Q: The target is a cyclic nucleotide-binding domain-containing protein from Propionivibrio: MRKVLYILGQLTDQDTDWLAVVGKRVHVKSGELLVRQGEHLDQLFIVLDGELKVLAAQGQEIARVGVGDILGEMSFVDDSPTSASVQTISEVLVLAVEHRLISQRMAADAAFAARFYKSIAIFLADRMRNVLARFGYGESPDDLDEMQHGELDGHVLDTLHLAGSRFDRMLKKLIG

The starting minibinder is: GEEEDLDEETRALRRVLRRHRRGMRYFDEFREIYRRIQAGDPQADADEEEARRRQERELGPDGSPFPNIRLKRR

Structure prediction before any mutation:
């Protein structure tokens, strides 16, 4: 859910409609690999239904991925091959959006490009703060302290509501 | 009807949308409770607890988008 919040929270309703229009619905059976380690991903995947597990090189499960999560955002940013495999636990439905289509829209619409890169920048900054906190850098991150102490403030609630409204909009558009 | 989907992907999307909308109703309730907490309403704490219990009953403990995290106090 968090990765969708970073992207959809920064987009417009029109951007959300565009993702639904250009994205391809892909149904994957249980037990299949959506992503193979070492693969160059050329798509962004948004999980619409089902659950997946992230596998380390030795096959050990290191994370779970579910509805509203996104795969392939890092490959979009730096074109790196994937570092882990992603395998379905259940039947899964994803929305697959080609990186090429995103790049083409960014080239044609500078305002969209700014919104999309801002969403990725916010996500990466949050990841960096978590890494730095784990290694003892920046020991008092205010945003993390608020959430980790079991409190939600009005800003977080507004962000969650906006992102949730955009996910609703995307789902409605995909249904037709 | 609900069984008129041309493919199982559309049916799955409708289930996802219904589940998502149940969760979003609780966002609106928690945002109102938050406003009441900031205004000093003495009933807001009890209402937050009641809203969380209703959410857990409807969505289940694993389906809740609101873990054991409370709204920020004034």
């Amino acid at each position: 859910m968090r990765k969708v919040l970073y992207i959809l929270g920064q987009l417009t309703d029109q951007d959300t409609d565009w993702l639904a229009v250009v994205g391809k619905r892909v149904h994957v059976k249980s037990g299949e690999l959506l992503v193979r380690q070492g693969e160059h991903l050329d798509q962004l995947f948004i999980v619409l239904d089902g659950e997946l597990k992230v596998l380390a090189a030795q096959g050990q499960e290191i994370a779970r991925v579910g509805v509203g999560d996104i795969l392939g955002e890092m490959s979009f940013v730096d074109d790196s091959p994937t570092s882990a495999s992603v395998q379905t636990i259940s039947e899964v439905l994803v929305l697959a959006v080609e990186h090429r289509l995103i790049s083409q829209r960014m080239a044609a619409d500078a305002a969209f490009a700014a919104r999309f890169y801002k969403s990725i920048a916010i996500f990466l900054a949050d990841r960096m703060r978590n890494v730095l906190a784990r290694f003892g850098y920046g020991e008092s991150p205010d945003d993390l302290d608020e959430m980790q102490h079991g409190e939600l403030d009005g800003h977080v609630l507004d962000t969650l509501h906006l992102a949730g409204s955009r996910f609703d909009r995307m789902l409605k558009k995909l249904i037709g | 009807g609900e069984e008129e989907d041309l493919d199982e992907e559309t049916r799955a999307l409708r289930r996802v949308l219904r589940r998502h909308r149940r969760g979003m109703r609780y966002f609106d309730e928690f945002r109102e409770i938050y406003r009441r907490i900031q205004a000093g309403d003495p009933q807001a704490d009890a209402d937050e607890e009641e809203a969380r219990r209703r959410q857990e009953r409807e969505l289940g403990p694993d389906g809740s988008p609101f873990p054991n995290i409370r709204l920020k106090r004034r």

A: All structures and binding changes here are computational predictions, not measurements.

Q: Binder R21, in the first helix, forms a salt bridge with target D168 but lies near the like-charged K172, while binder D62, in a loop, has no lasting contact. How would R to Q at position 21 with D to Y at position 62 change the interaction?

A: It is predicted to strengthen it, so this mutant becomes the parent. Q21 hydrogen-bonds to D168, and Y62 rests against target E51 and R64, with a backbone hydrogen bond to V67. Less charge repulsion and a newly anchored loop could both help.

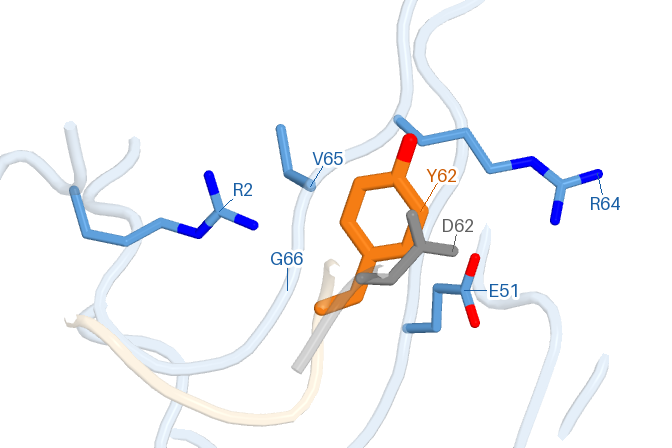
D to Y at position 62, with the old binder overlaid on the new pose: old side chain gray, new orange, and target residues including E51 and R64 blue. Dashes in these pictures mark polar contacts in a single prediction; the text goes by what most predictions agree on, which may be fewer bonds.

Q: In the binder's loop, P65 touches target R2, L5 and F167, and L71 touches target L157. Is a mutant with P to Y at position 65 and L to A at position 71 predicted to bind more strongly?

A: No, it appears to bind more weakly. Of those partners, Y65 keeps only F167, and A71 has none. Losing proline's rigidity or leucine's reach may be responsible.

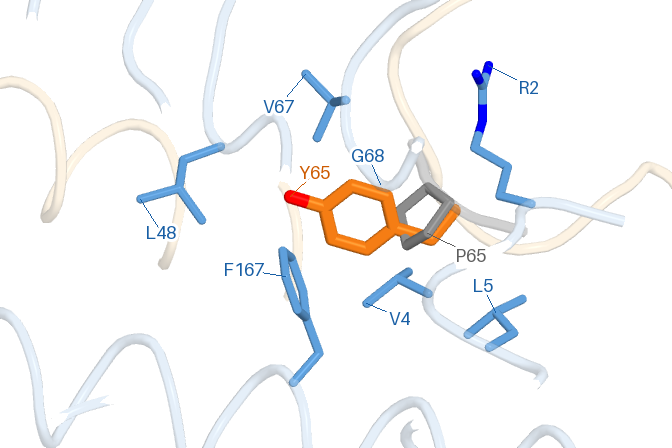
P to Y at position 65, near target R2, L5 and F167.

Q: Binder Y62 meets target E51, R64 and V67, and binder R70 makes a backbone hydrogen bond with target L152. Would Y to E at position 62 with R to N at position 70 bind any differently from the parent?

A: Yes, more weakly, by prediction. E62 only grazes target R2, and both N70 and binder K72 lose their backbone bonds to L152. The loop seems to loosen at both sites.

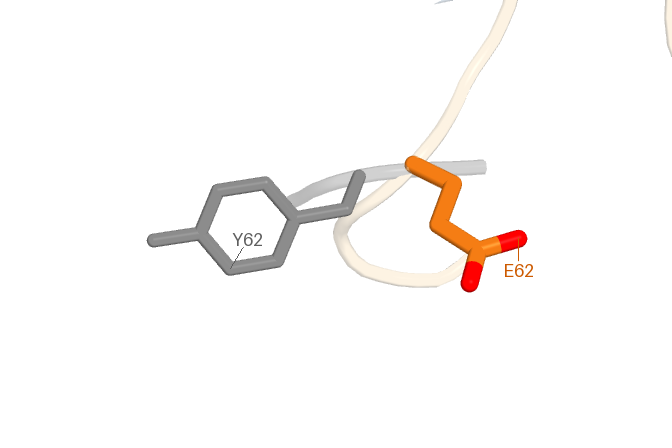
Y to E at position 62, with the old binder overlaid on the new pose and no target residue close enough to show.

Q: On the binder's helix, R31 forms a salt bridge with target D158 and a hydrogen bond with H161, while Y62 holds its loop site. True or false: R to L at position 31 with Y to D at position 62 strengthens binding.

A: False; predicted binding gets weaker. L31 lies against target L157 and H161 without the polar bonds. D62 gives up the ring's contacts and puts negative charge near target E51, a plausible penalty, though either mutation could contribute.

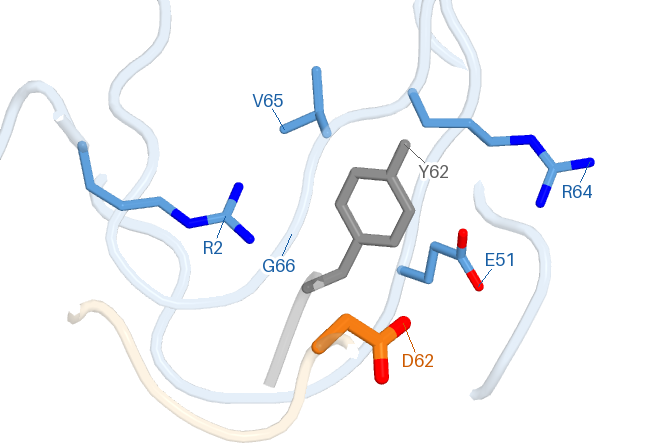
Y to D at position 62, near target E51 and R64.

Q: Early in the helix, binder E9 pairs with target R25, and binder L13 nestles among target R25, L93, L174 and I175. With E to L at position 9 and L to F at position 13, would the binder lose grip?

A: Yes, its modelled grip would loosen greatly. L9 touches target R25 and H27 but cannot form a salt bridge. F13 additionally reaches target L48 and L171, yet some distant loop contacts disappear. The lost charge pair or an oversized ring may outweigh the extra packing.

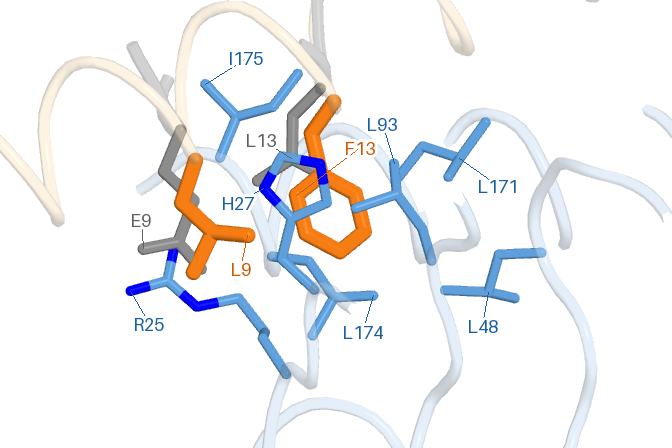
L to F at position 13 and E to L at position 9, near target R25, H27, L93, L174 and I175.

Q: Binder H20, in the helix, hydrogen-bonds to the backbone of target G164 and lies against F167, D168 and L171. How would H to Y at position 20 change the interaction?

A: It is expected to weaken it sharply. Y20 keeps the other three neighbors but loses G164. Histidine's compact ring probably places a nitrogen where the backbone can bond to it, which the longer tyrosine cannot match.

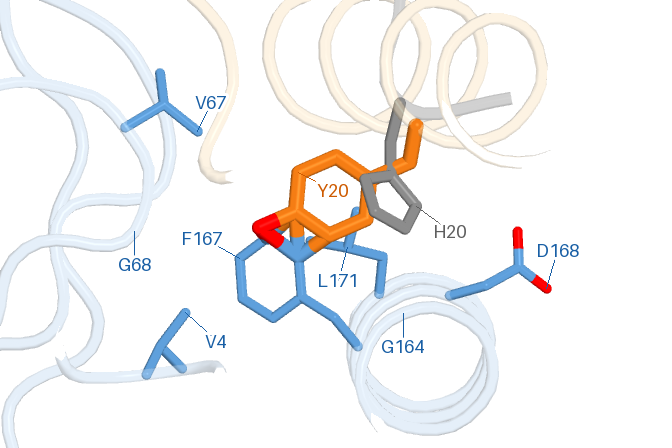
H to Y at position 20, near target G164, F167, D168 and L171.

Q: Further along the helix, binder F27 touches target L157, L160 and H161. Is the mutant with F to L at position 27 predicted to bind more strongly?

A: Yes, it appears to, and it becomes the parent. L27 keeps L160 and H161 but drops L157. The contacts alone don't explain the gain; perhaps a smaller hydrophobic side chain fits more comfortably between the helices.

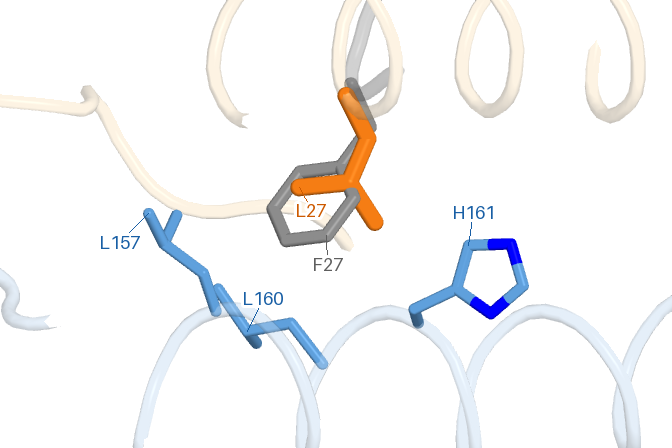
F to L at position 27, beside target L157, L160 and H161.

Q: Binder H20 bonds to target G164, and binder R31 to target D158 and H161. Would H to F at position 20 with R to N at position 31 bind any differently?

A: Yes, far more weakly in the prediction, which finds no reliable bound arrangement, so new contacts cannot be read. Phenylalanine cannot make histidine's hydrogen bond, which fits the tyrosine result, but the shorter N31 may share the blame.

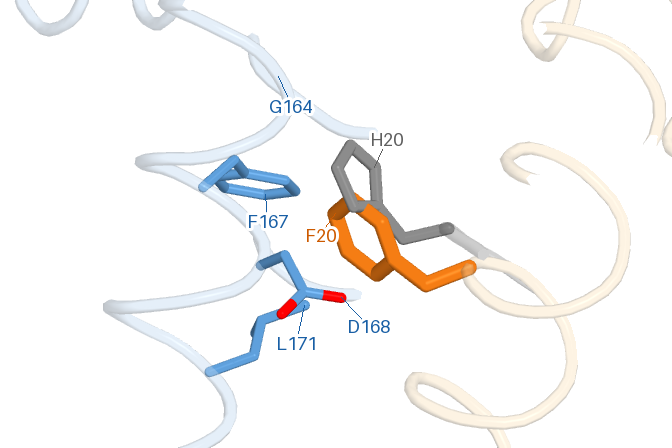
H to F at position 20, overlaid on the parent's pose near target G164, F167, D168 and L171.

Q: Binder L27 touches target L160 and H161, and binder Y62 sits against target E51 and R64. True or false: L to Y at position 27 with Y to E at position 62 strengthens binding.

A: False; computed binding gets weaker. Y27 touches target L157 and H161 and hydrogen-bonds to D158, but leaves L160, while E62 comes away from the target. Every mutant that makes position 62 acidic has fared worse, though always alongside another mutation.

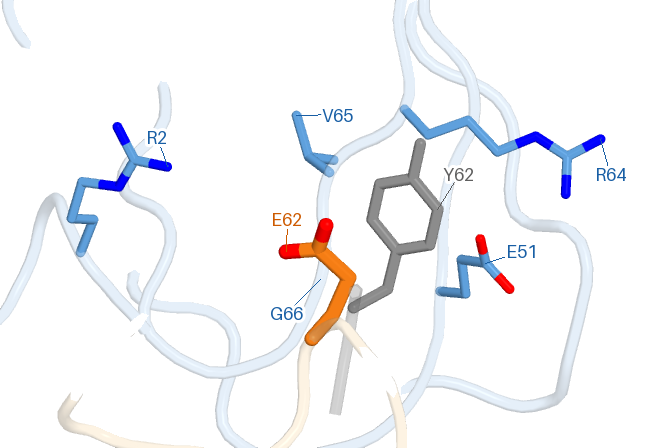
Y to E at position 62, near target E51 and R64.

Q: Binder Y34, in the helix, covers target D153, G154 and L157 and hydrogen-bonds to the G154 backbone. Binder S64, in the loop, just brushes target R2 and V67. With Y to I at position 34 and S to I at position 64, would the binder lose grip?

A: Yes, its predicted grip would loosen greatly. I34 keeps only L157, I64 finds no partner, and binder P61 and Y62 lose contacts. The missing tyrosine hydroxyl and a disturbed loop are both plausible causes.

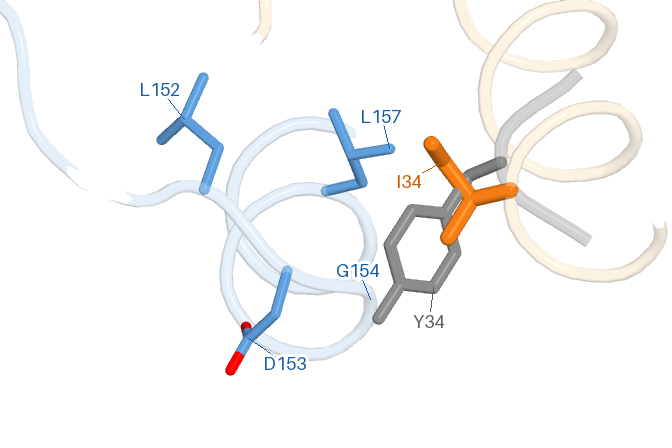
Y to I at position 34, near target D153, G154 and L157.

Q: Binder M24, in the helix, lies along target H161, G164 and S165, and binder R31 bonds to target D158 and H161. How would M to Q at position 24 with R to M at position 31 change the interaction?

A: It likely wouldn't change it, by prediction, so the parent stays. Q24 hydrogen-bonds to the G164 backbone, and M31 touches target L157 and H161. Either the salt bridge is dispensable or the new bond offsets its loss.

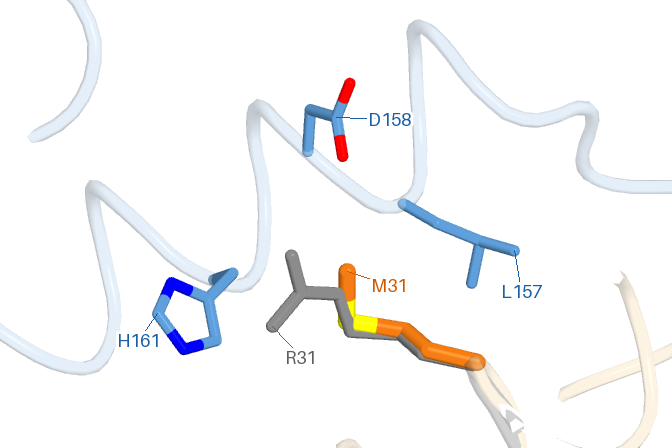
R to M at position 31, near target L157, D158 and H161.

Q: Binder L17, in the helix, touches target D168, L171, K172 and I175, and binder L71 touches target L157. Is a mutant with L to Q at position 17 and L to V at position 71 predicted to bind more strongly?

A: No, it appears comparable, and the parent is kept. Q17 hydrogen-bonds to D168 while still meeting L171 and I175, and V71 still reaches L157. Both seem to preserve enough of leucine's packing.

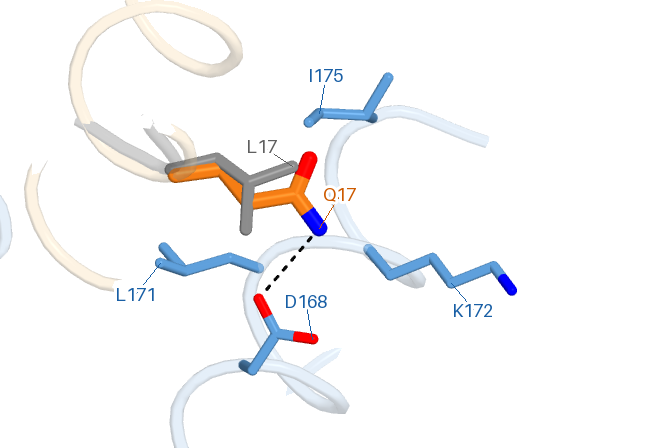
L to Q at position 17, near target D168, L171, K172 and I175.

Q: Binder Q21 hydrogen-bonds to target D168. Would Q to I at position 21 bind any differently?

A: Yes, it is predicted to bind far more weakly. The binder shifts position, I21 has no lasting partner, and binder L17 loses D168. Arginine and glutamine can both bond to that aspartate, whereas a branched, nonpolar side chain probably sits poorly beside it.

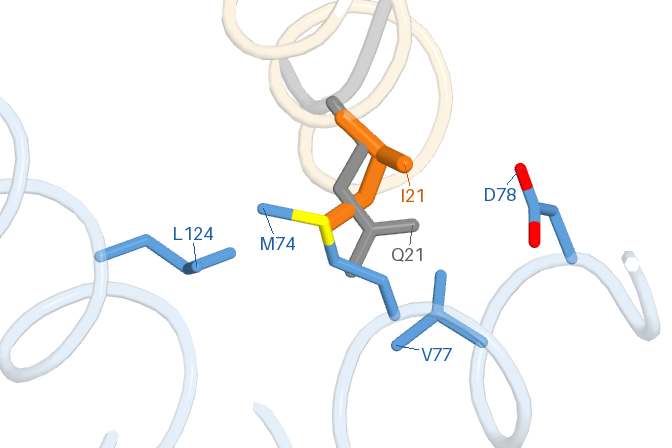
Q to I at position 21, with the old binder overlaid on the new pose, near target M74, V77, D78 and L124.

Q: Binder Y62 contacts target E51, R64 and V67, while binder N68, also in the loop, grazes target H149. True or false: Y to W at position 62 with N to Q at position 68 strengthens binding.

A: False; modelled binding is essentially unchanged, and the parent stays. W62 keeps tyrosine's contacts and adds target R2, V65 and G66, while Q68 loses touch. Either ring seems to serve here.

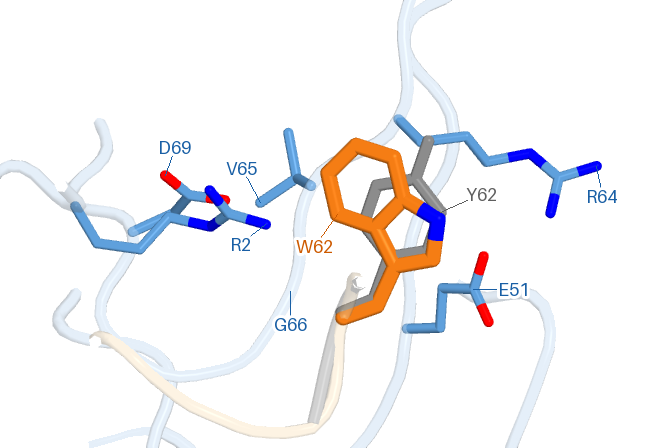
Y to W at position 62, near target R2, E51, R64, V65 and G66.

Q: Binder L17 rests on target D168, L171, K172 and I175. With L to K at position 17, would the binder lose grip?

A: No, its predicted grip stays about the same. K17 forms a salt bridge with D168, and its long chain keeps the other contacts. Binder Q21 loses its own bond to D168, so the exchange may cancel out.

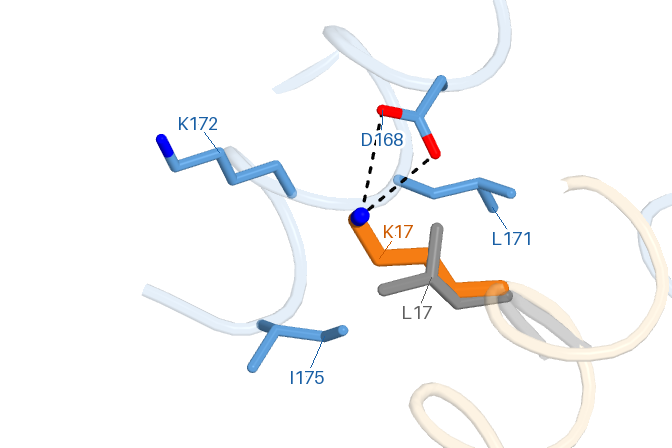
L to K at position 17, near target D168, L171, K172 and I175.

Q: Which design is best overall?

A: The parent carrying R to Q at position 21, F to L at position 27 and D to Y at position 62, predicted to bind far better than the start: GEEEDLDEETRALRRVLRRHQRGMRYLDEFREIYRRIQAGDPQADADEEEARRRQERELGPYGSPFPNIRLKRR

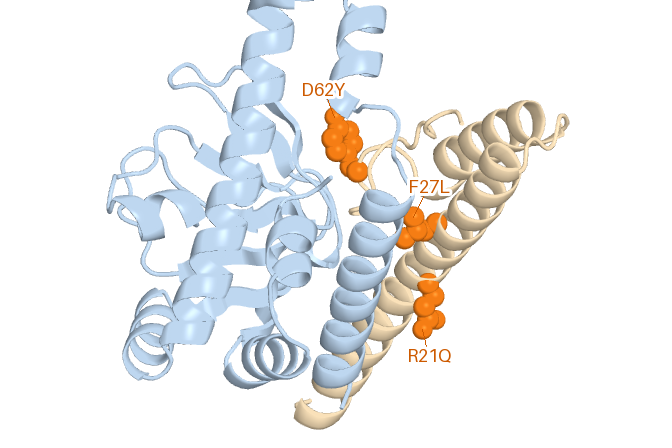
The final complex, with the target pale blue, the binder pale orange and the mutated side chains as orange spheres.

Q: What does this target want from a binder?

A: The predictions favor a helix laid along the target from G154 to I175, supported by an anchored loop. The clearest preferences on the binder are histidine at 20 for the target's G164 backbone, a polar side chain such as glutamine at 21 near D168, and leucine over phenylalanine at 27.

Paired mutations suggest, less certainly, keeping E9 for target R25, L13 in its hydrophobic patch and Y34 for the target's G154 backbone. In the loop they favor tyrosine or tryptophan at 62, proline at 65, and leucine or valine at 71. Position 17 accepts leucine, glutamine or lysine, and Q24 with M31 is tolerated.

The predictions disfavor larger rings at 20, isoleucine at 21 and probably acids at 62, near target E51. Added bulk and extra contacts do not reliably improve predicted binding.